# Mutating a helical minibinder against a RelE/ParE family toxin

The target is a bacterial RelE/ParE family toxin from a type II toxin-antitoxin system.

Target sequence: MYRIATTPEFDTNLKRLDRDIARRIIKKTEWLSHHPETLRFPLKNPPKDLKGIQKYRIGDYRVLLWVDHKERQITLYGVEHRRSVYDDI

Starting binder: SARARTIRELIRIGRRLRRRIRRIIRRGIRSRRARRRFMRILNAIAEDFDEAEAEFEALMEIGEDEERLEEVEQELIDLIELYKKLLRRVRAAA

Backbone model:
């Protein structure tokens, strides 16, 4: 029910992923458009220019997104692999 | 319901591990530089853990999606393994 918008960064990130991973991400974001209520926990310490951004897990990947409940829109900002700090443990 | 019960247990385990690790860092690690590094890692795991817990709560409110609950369970398992790895490192450094 919510509209899905993407950024150029998201589109670039998606193109660089393995096809099966990219398909899984697209399927999950479609599911999110029908279940936006699961997207209500913005990051506590977001990057300065990304206030309100949320992180949604899909396997080893995270989709960075915003939700605008007034406009009923989800904006997909990008895709990143799990935190690099975990490699340092 | 059985999966939800398992997820609640995983949440309890993760919370106990987080508290134990935090205590060792604060009381057992003398180097301020090392304490900052370990706390940064702990906080990163905790943030991902809190996000998974919040997703679980949301899924329970809207009705269960078994595929989504399986993904939440696996995320919590993976994060608990990260907590266990961190615990070994902070004990070695204490």
């Amino acid at each position: 029910m919510y509209r899905i918008a993407t950024t150029p960064e998201f589109d670039t990130n998606l193109k660089r992923l393995d096809r099966d991973i990219a398909r899984r991400i697209i399927k999950k974001t479609e599911w999110l458009s029908h279940h936006p209520e699961t997207l209500r926990f913005p990051l506590k310490n977001p990057p300065k220019d990304l206030k309100g951004i949320q992180k949604y897990r899909i396997g080893d990947y995270r989709v960075l997104l915003w939700v605008d409940h007034k406009e009923r829109q989800i904006t997909l900002y990008g895709v990143e692999h799990r935190r690099s700090v975990y490699d340092d443990i | 319901s059985a999966r939800a019960r398992t997820i609640r247990e995983l949440i309890r385990i993760g919370r106990r591990l987080r508290r134990r690790i935090r205590r060792i860092i604060r009381r057992g690690i003398r180097s301020r530089r090392a304490r900052r590094r370990f706390m940064r890692i702990l906080n990163a795991i905790a943030e991902d853990f809190d996000e998974a817990e919040a997703e679980f709560e949301a899924l329970m409110e809207i009705g269960e999606d078994e595929e989504r609950l399986e993904e939440v369970e696996q995320e919590l398992i993976d994060l608990i393994e990260l907590y266990k790895k961190l615990l070994r490192r902070v004990r070695a450094a204490a």

Every structure here is a computed model, and every outcome is a prediction rather than a measurement.

## Around the target's Phe41, Arg57 and Ile89

The first candidate has isoleucine in place of Ala54, which rests on target Phe41, and lysine in place of Leu82, which lies against target Tyr86 and Ile89. Compared with the starting binder, our initial reference, the pair appears detrimental to predicted binding. No reliable pose emerges, though putting a charge into a hydrophobic contact is a plausible cost.

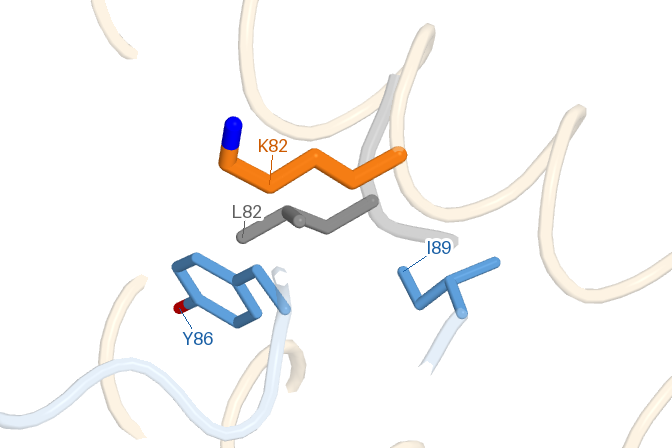
Lysine in place of Leu82 near target Tyr86 and Ile89, with the old side chain gray, the new one orange and target residues blue. Each close-up shows one of several predicted models, with close polar atoms joined by dashes; the text goes by what most predictions agree on, which may be fewer bonds.

Next comes arginine in place of Glu51, which touches target Lys55, with methionine in place of Glu75, which salt-bridges target Arg57 and Arg62. This binder is expected to bind less avidly than the reference. Its placement is uncertain, but both mutations remove acids facing basic residues, probably spoiling the charge match.

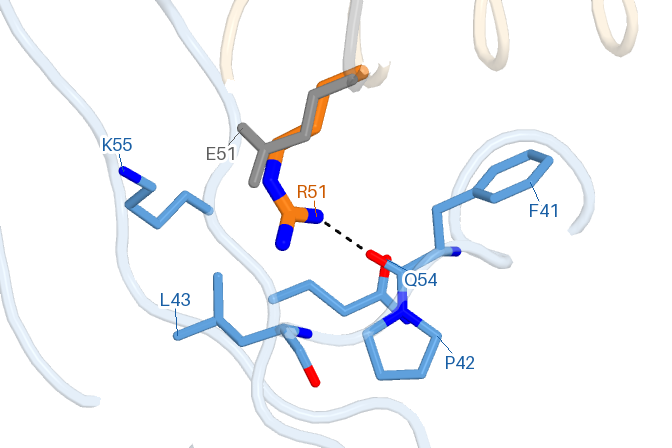
Arginine in place of Glu51, with target Phe41, Leu43 and Lys55.

Glutamine in place of Glu75 changes that same arginine partner, alongside leucine in place of Lys85, a neighbor of target Ile89. Predicted affinity decreases. Again the model settles on no clear pose. An amide cannot form a salt bridge, which may matter, although the leucine could also contribute.

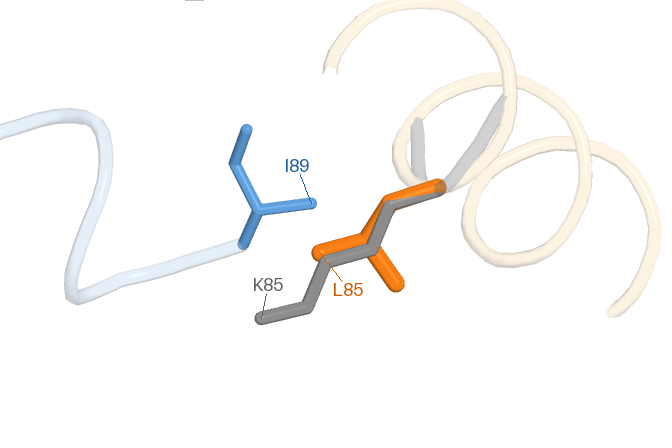
Leucine in place of Lys85 beside target Ile89, overlaid on the reference pose.

## The target's Trp31 patch and nearby basic residues

This candidate has glutamine in place of Arg68 and aspartate in place of Glu75, the partner of target Arg57 and Arg62. Binder Arg68 contacts target Trp31 and Tyr56 and sits near the positively charged target Lys28. The predicted call is enhanced binding, so this becomes the reference. Binder Gln68 hydrogen-bonds to target Lys28 and still touches Trp31, while binder Asp75 keeps the bridge to target Arg57. Relief of charge repulsion is a likely contributor.

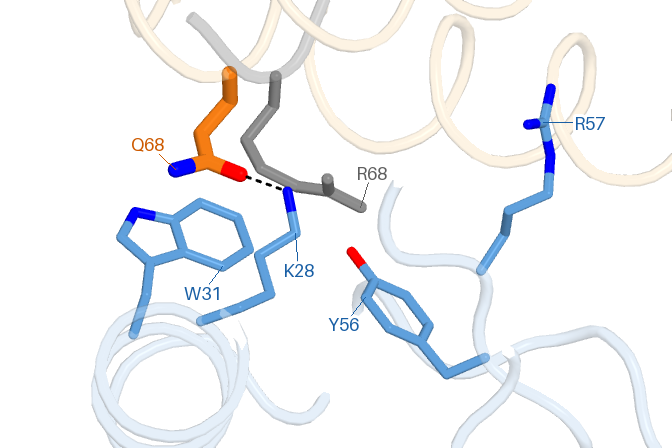
Glutamine in place of Arg68, with target Lys28, Trp31 and Tyr56.

Now take phenylalanine in place of Glu55, which salt-bridges target Lys28 and hydrogen-bonds to target Tyr56, plus lysine in place of Arg89, which touches target Ile89 and bonds to its backbone. The pair seems to help modelled binding, and both mutations carry forward. Binder Phe55 nestles against target Trp31, Thr38 and Tyr56, while binder Lys89 keeps its contact without the hydrogen bond. Burying a ring among aromatics probably outweighs the lost polar bonds.

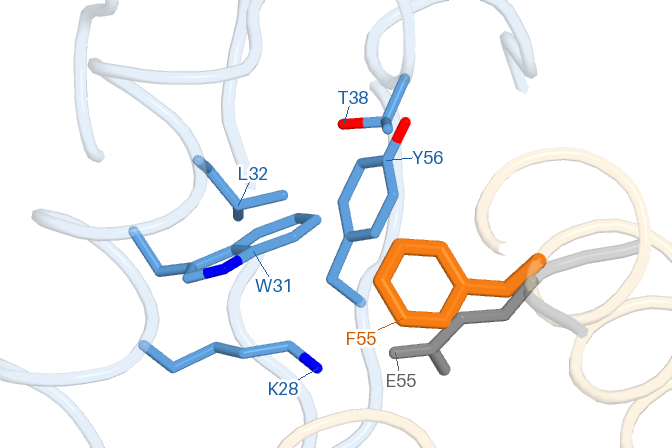
Phenylalanine in place of Glu55, with target Trp31, Thr38 and Tyr56.

Tyrosine in place of Arg37 comes with tryptophan in place of Asp65. The old residues hydrogen-bond to the target's Asp88 backbone and to its Trp31, respectively. All told, the candidate is predicted to bind more weakly. The tyrosine only grazes target Asp88, the tryptophan lies on target Trp31 and His35, and binder Gln68 loses target Lys28. The added bulk apparently cannot repay the missing hydrogen bonds.

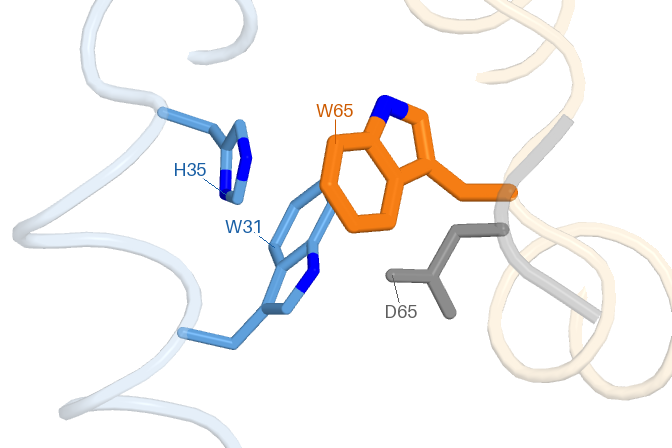
Tryptophan in place of Asp65, with target Trp31 and His35.

Another candidate has aspartate in place of Glu61, which salt-bridges target Arg40, and phenylalanine in place of Leu79, which scarcely reaches target Arg57 and Tyr86. This appears highly detrimental to predicted binding. The bridge survives and the ring meets target Arg57, but binder Ala44 and Ile45 each lose an interaction with target Tyr86. The larger side chain may disturb how the neighboring helix sits.

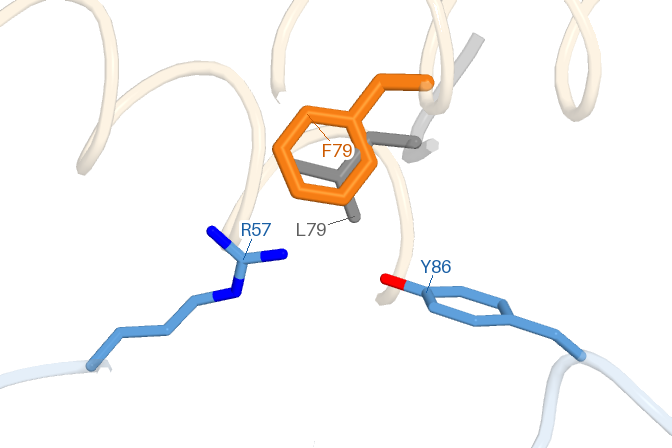
Phenylalanine in place of Leu79, with target Arg57 and Tyr86.

Glycine in place of Ile62, which covers target Trp31, His35 and Glu37, is paired with phenylalanine in place of Lys85, beside target Ile89. The binder is expected to bind far less avidly than the reference. There is no dependable pose to inspect, but glycine removes a packing side chain and tends to destabilize helices, so it is a reasonable suspect.

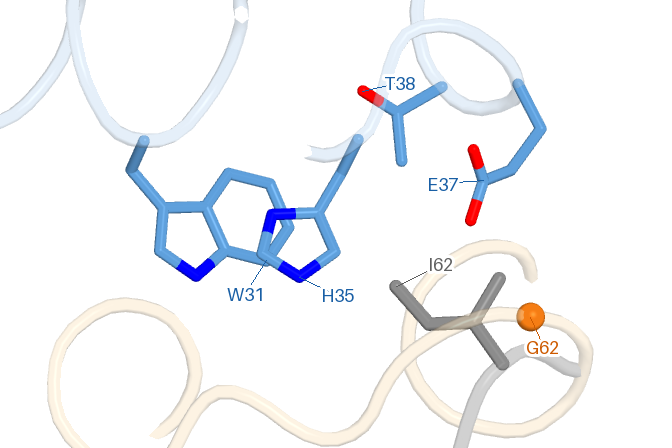
Glycine in place of Ile62, overlaid on the reference pose near target Trp31, His35 and Glu37.

Next are glutamate in place of Phe55, which contacts target Trp31, Thr38 and Tyr56, and asparagine in place of Asp65, which hydrogen-bonds to target Trp31. Computed affinity falls sharply. The glutamate regains its polar bonds to target Lys28 and Tyr56 but leaves Trp31, which the asparagine hardly touches. Binder Asp48 also loses its bridges to target Lys55 and Arg83. Uncovering the aromatic patch likely explains part of the drop.

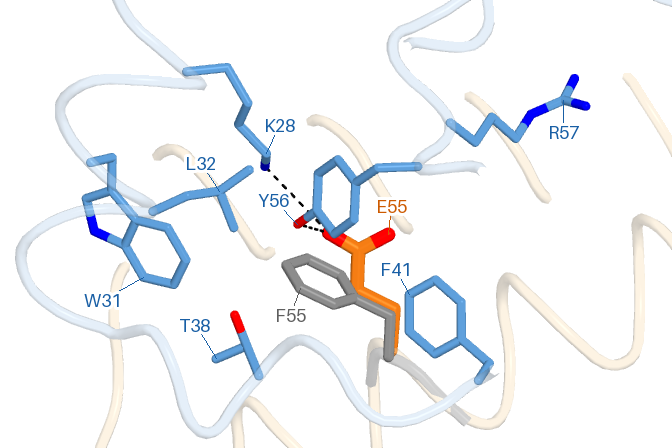
Glutamate in place of Phe55, with target Lys28, Trp31 and Tyr56.

## Around the target's Arg83 and Phe41

Binder Asp48 salt-bridges target Lys55, Arg57, Arg62 and Arg83 in the reference, and hydrogen-bonds to target Tyr86. Tryptophan in place of Asp48 is tried with tyrosine in place of Gln68, which touches target Lys28 and Trp31. The predicted call is greatly reduced binding. No convincing pose results, and a bulky neutral ring is presumably a poor substitute for an acid amid so much positive charge.

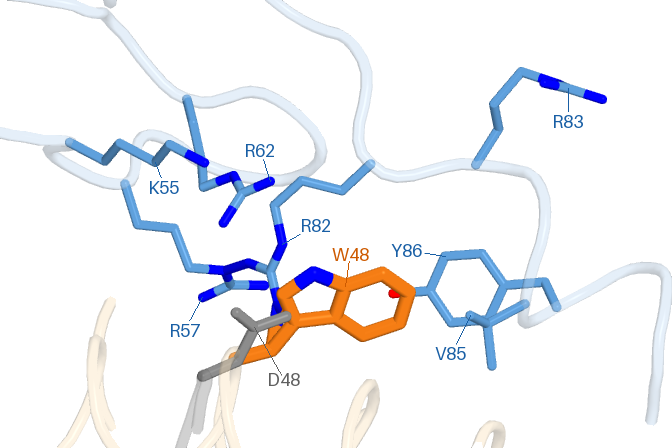
Tryptophan in place of Asp48, with target Lys55, Arg57, Arg62, Arg83 and Tyr86.

Consider aspartate in place of Ala54, on target Phe41, with aspartate in place of Gln74, which has no consistent target contact. The pair seems to help modelled binding and joins the reference. Binder Asp54 still touches target Phe41, Asp74 of the binder remains unengaged, and binder Phe55 now reaches target Leu32. These contacts explain little, though extra negative charge may suit this basic surface.

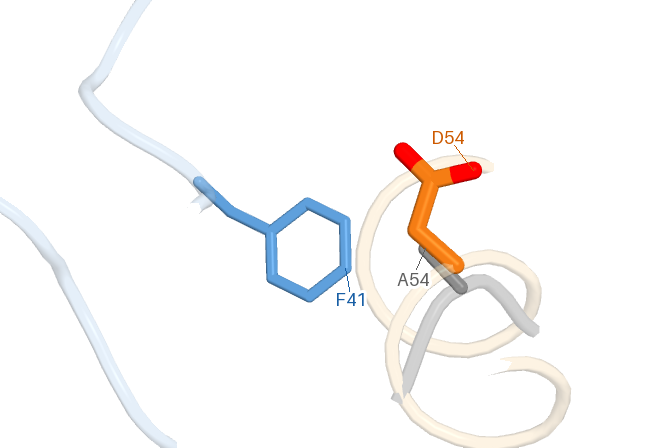
Aspartate in place of Ala54, with target Phe41.

Aspartate in place of Glu47, which salt-bridges target Arg83, comes with proline in place of Asp78, which lies near the like-charged target Asp60. Overall, this candidate is predicted to bind more weakly. The shorter acid loses its bridge, and the proline makes no lasting contact. Any relief of repulsion is probably outweighed by the lost bridge, by proline straining the helix, or by both.

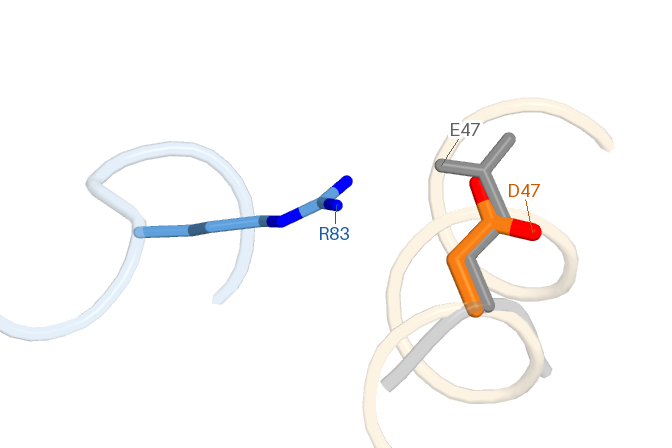
Aspartate in place of Glu47, with target Arg83.

Alanine in place of Glu47 alters the same partner of target Arg83, this time with glutamate in place of Phe55, the ring against target Trp31, Leu32, Thr38 and Tyr56. The combination appears severely detrimental to predicted binding. The alanine has no regular partner, and the glutamate trades packing for polar bonds to target Lys28 and Tyr56. This again suggests that the ring matters, although neither reversal tests it alone.

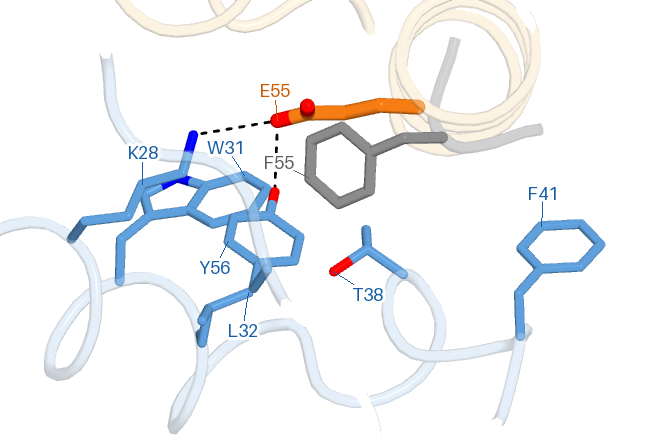
Glutamate in place of Phe55, with target Lys28, Trp31, Leu32 and Tyr56.

## Facing the target's Lys28 and Tyr86

Here we have leucine in place of Ile45, against target Tyr86, and glutamate in place of Gln68, which hydrogen-bonds to target Lys28 and touches Trp31. The binder is expected to bind much less avidly than the reference. The leucine preserves the old contacts and the glutamate gains a bridge to target Lys28, so the local picture does not explain the loss. Elsewhere, binder Phe55 and Ala58 part from target Leu32 and Phe41, perhaps reflecting a poorer fit.

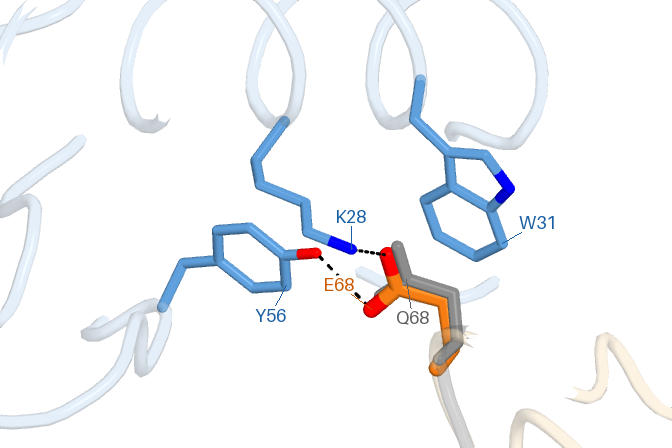
Glutamate in place of Gln68, with target Lys28, Trp31 and Tyr56.

Glutamate in place of Gln68, beside target Lys28, is next combined with glutamate in place of Asp75, which bridges target Arg57. Predicted affinity decreases. The new residues add bridges to target Lys28 and Arg62, while binder Phe55 again loses target Leu32. The cause is unclear, but exposed salt bridges often gain little because their charges must shed water to pair.

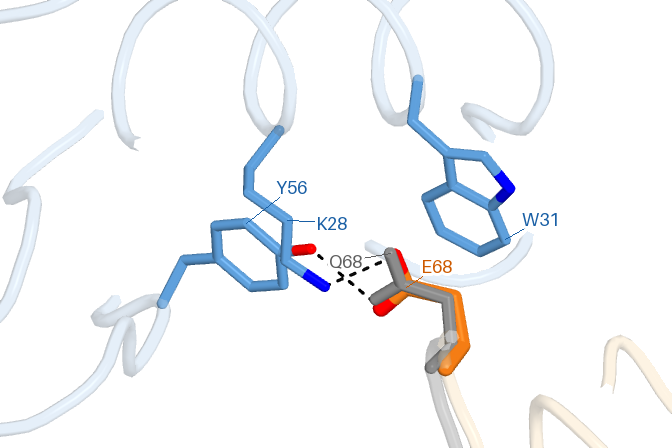
Glutamate in place of Gln68, beside target Lys28, Trp31 and Tyr56.

Tryptophan in place of Ala44, which touches target Arg83 and makes a backbone hydrogen bond to target Tyr86, accompanies tyrosine in place of Gln68, the partner of target Lys28. The prediction is reduced binding. The tryptophan spreads over target Arg83, Val85 and Tyr86, but the tyrosine makes no hydrogen bond to target Lys28, and binder Arg37 loses its bond to target Asp88. Those losses may outweigh the added packing.

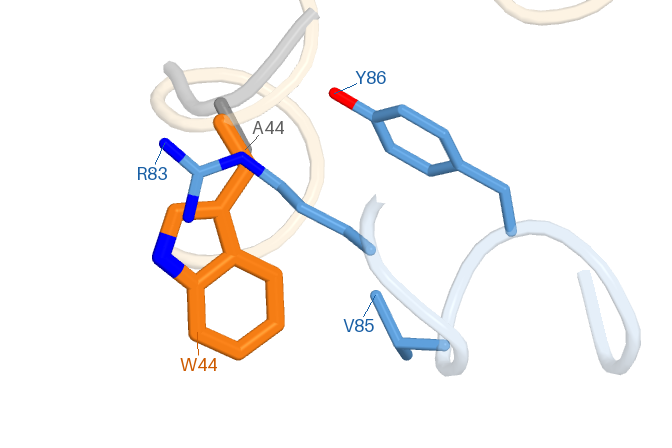
Tryptophan in place of Ala44, with target Arg83, Val85 and Tyr86.

## The target's Arg40 loop and C-terminus

This candidate has threonine in place of Ile62, on target Trp31, His35 and Glu37, and histidine in place of Lys89, on target Ile89. The pair seems to hurt modelled binding badly. The histidine keeps its contact, but the pose shifts, the threonine hydrogen-bonds to target Arg40, and binder Asp48 loses its bridge to target Lys55. As with the glycine candidate, the inference is that isoleucine helps seat the binder.

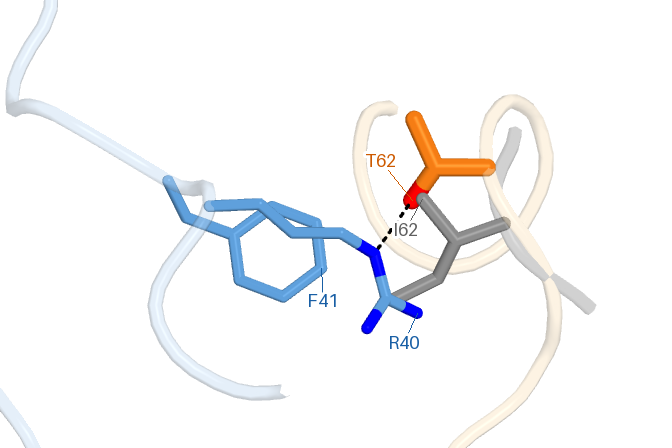
Threonine in place of Ile62 near target Arg40 and Phe41, with the reference overlaid on the candidate's pose.

Leucine in place of Asp54, on target Phe41, comes with phenylalanine in place of Lys89, on target Ile89. All told, the candidate is predicted to bind far more weakly. Both new residues keep those partners, but binder Arg37 loses its bond to target Asp88, and binder Asp48 swaps a bridge to target Lys55 for one to Arg62. Extra bulk may unsettle the polar network, though neither mutation is isolated.

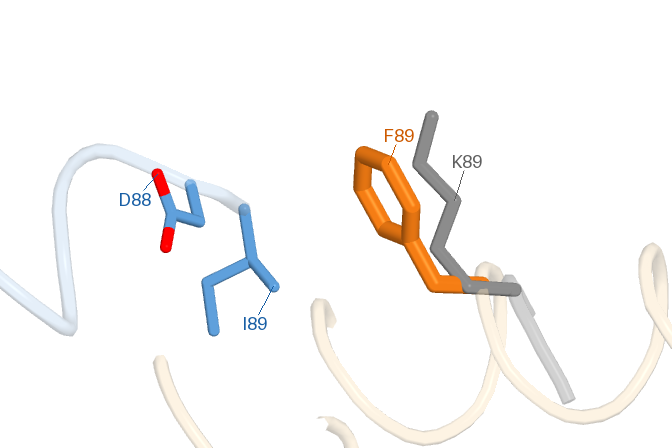
Phenylalanine in place of Lys89, with target Asp88 and Ile89.

## The whole interface

The best design carries Asp54, Phe55, Gln68, Asp74, Asp75 and Lys89. It is predicted to bind far better than the starting binder, with a confidently modelled interface.

Final binder: SARARTIRELIRIGRRLRRRIRRIIRRGIRSRRARRRFMRILNAIAEDFDEAEDFFEALMEIGEDEEQLEEVEDDLIDLIELYKKLLRKVRAAA

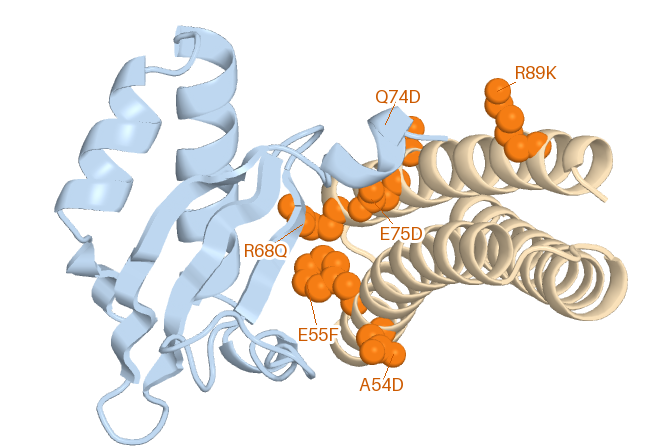
The final complex, with the target pale blue, the binder pale orange and side chains that differ from the start as orange spheres.

Because the mutations come in pairs, preferences at single positions are inferences. The predictions favor hydrophobic cover for the target's Trp31 patch from binder Phe55 and Ile62, edged by hydrogen bonds from binder Asp65 and a neutral Gln68. They also favor acids at binder positions 47, 48, 51 and 75, facing target Arg83, Lys55 and Arg57. Near the target's C-terminus, the favored binder keeps Arg37 for its hydrogen bond, a small Ala44, hydrophobic Ile45 and Leu82, and lysines at 85 and 89.

The predictions argue against removing those acids, shortening binder Glu47, or putting glutamate at binder position 55, a small or polar residue at 62, or a charge or ring at 68. Larger hydrophobic residues at binder positions 44, 54, 65, 79 and 89 also occur only in candidates predicted to be weaker. An added contact seems worthwhile mainly when the rest of the interface stays seated.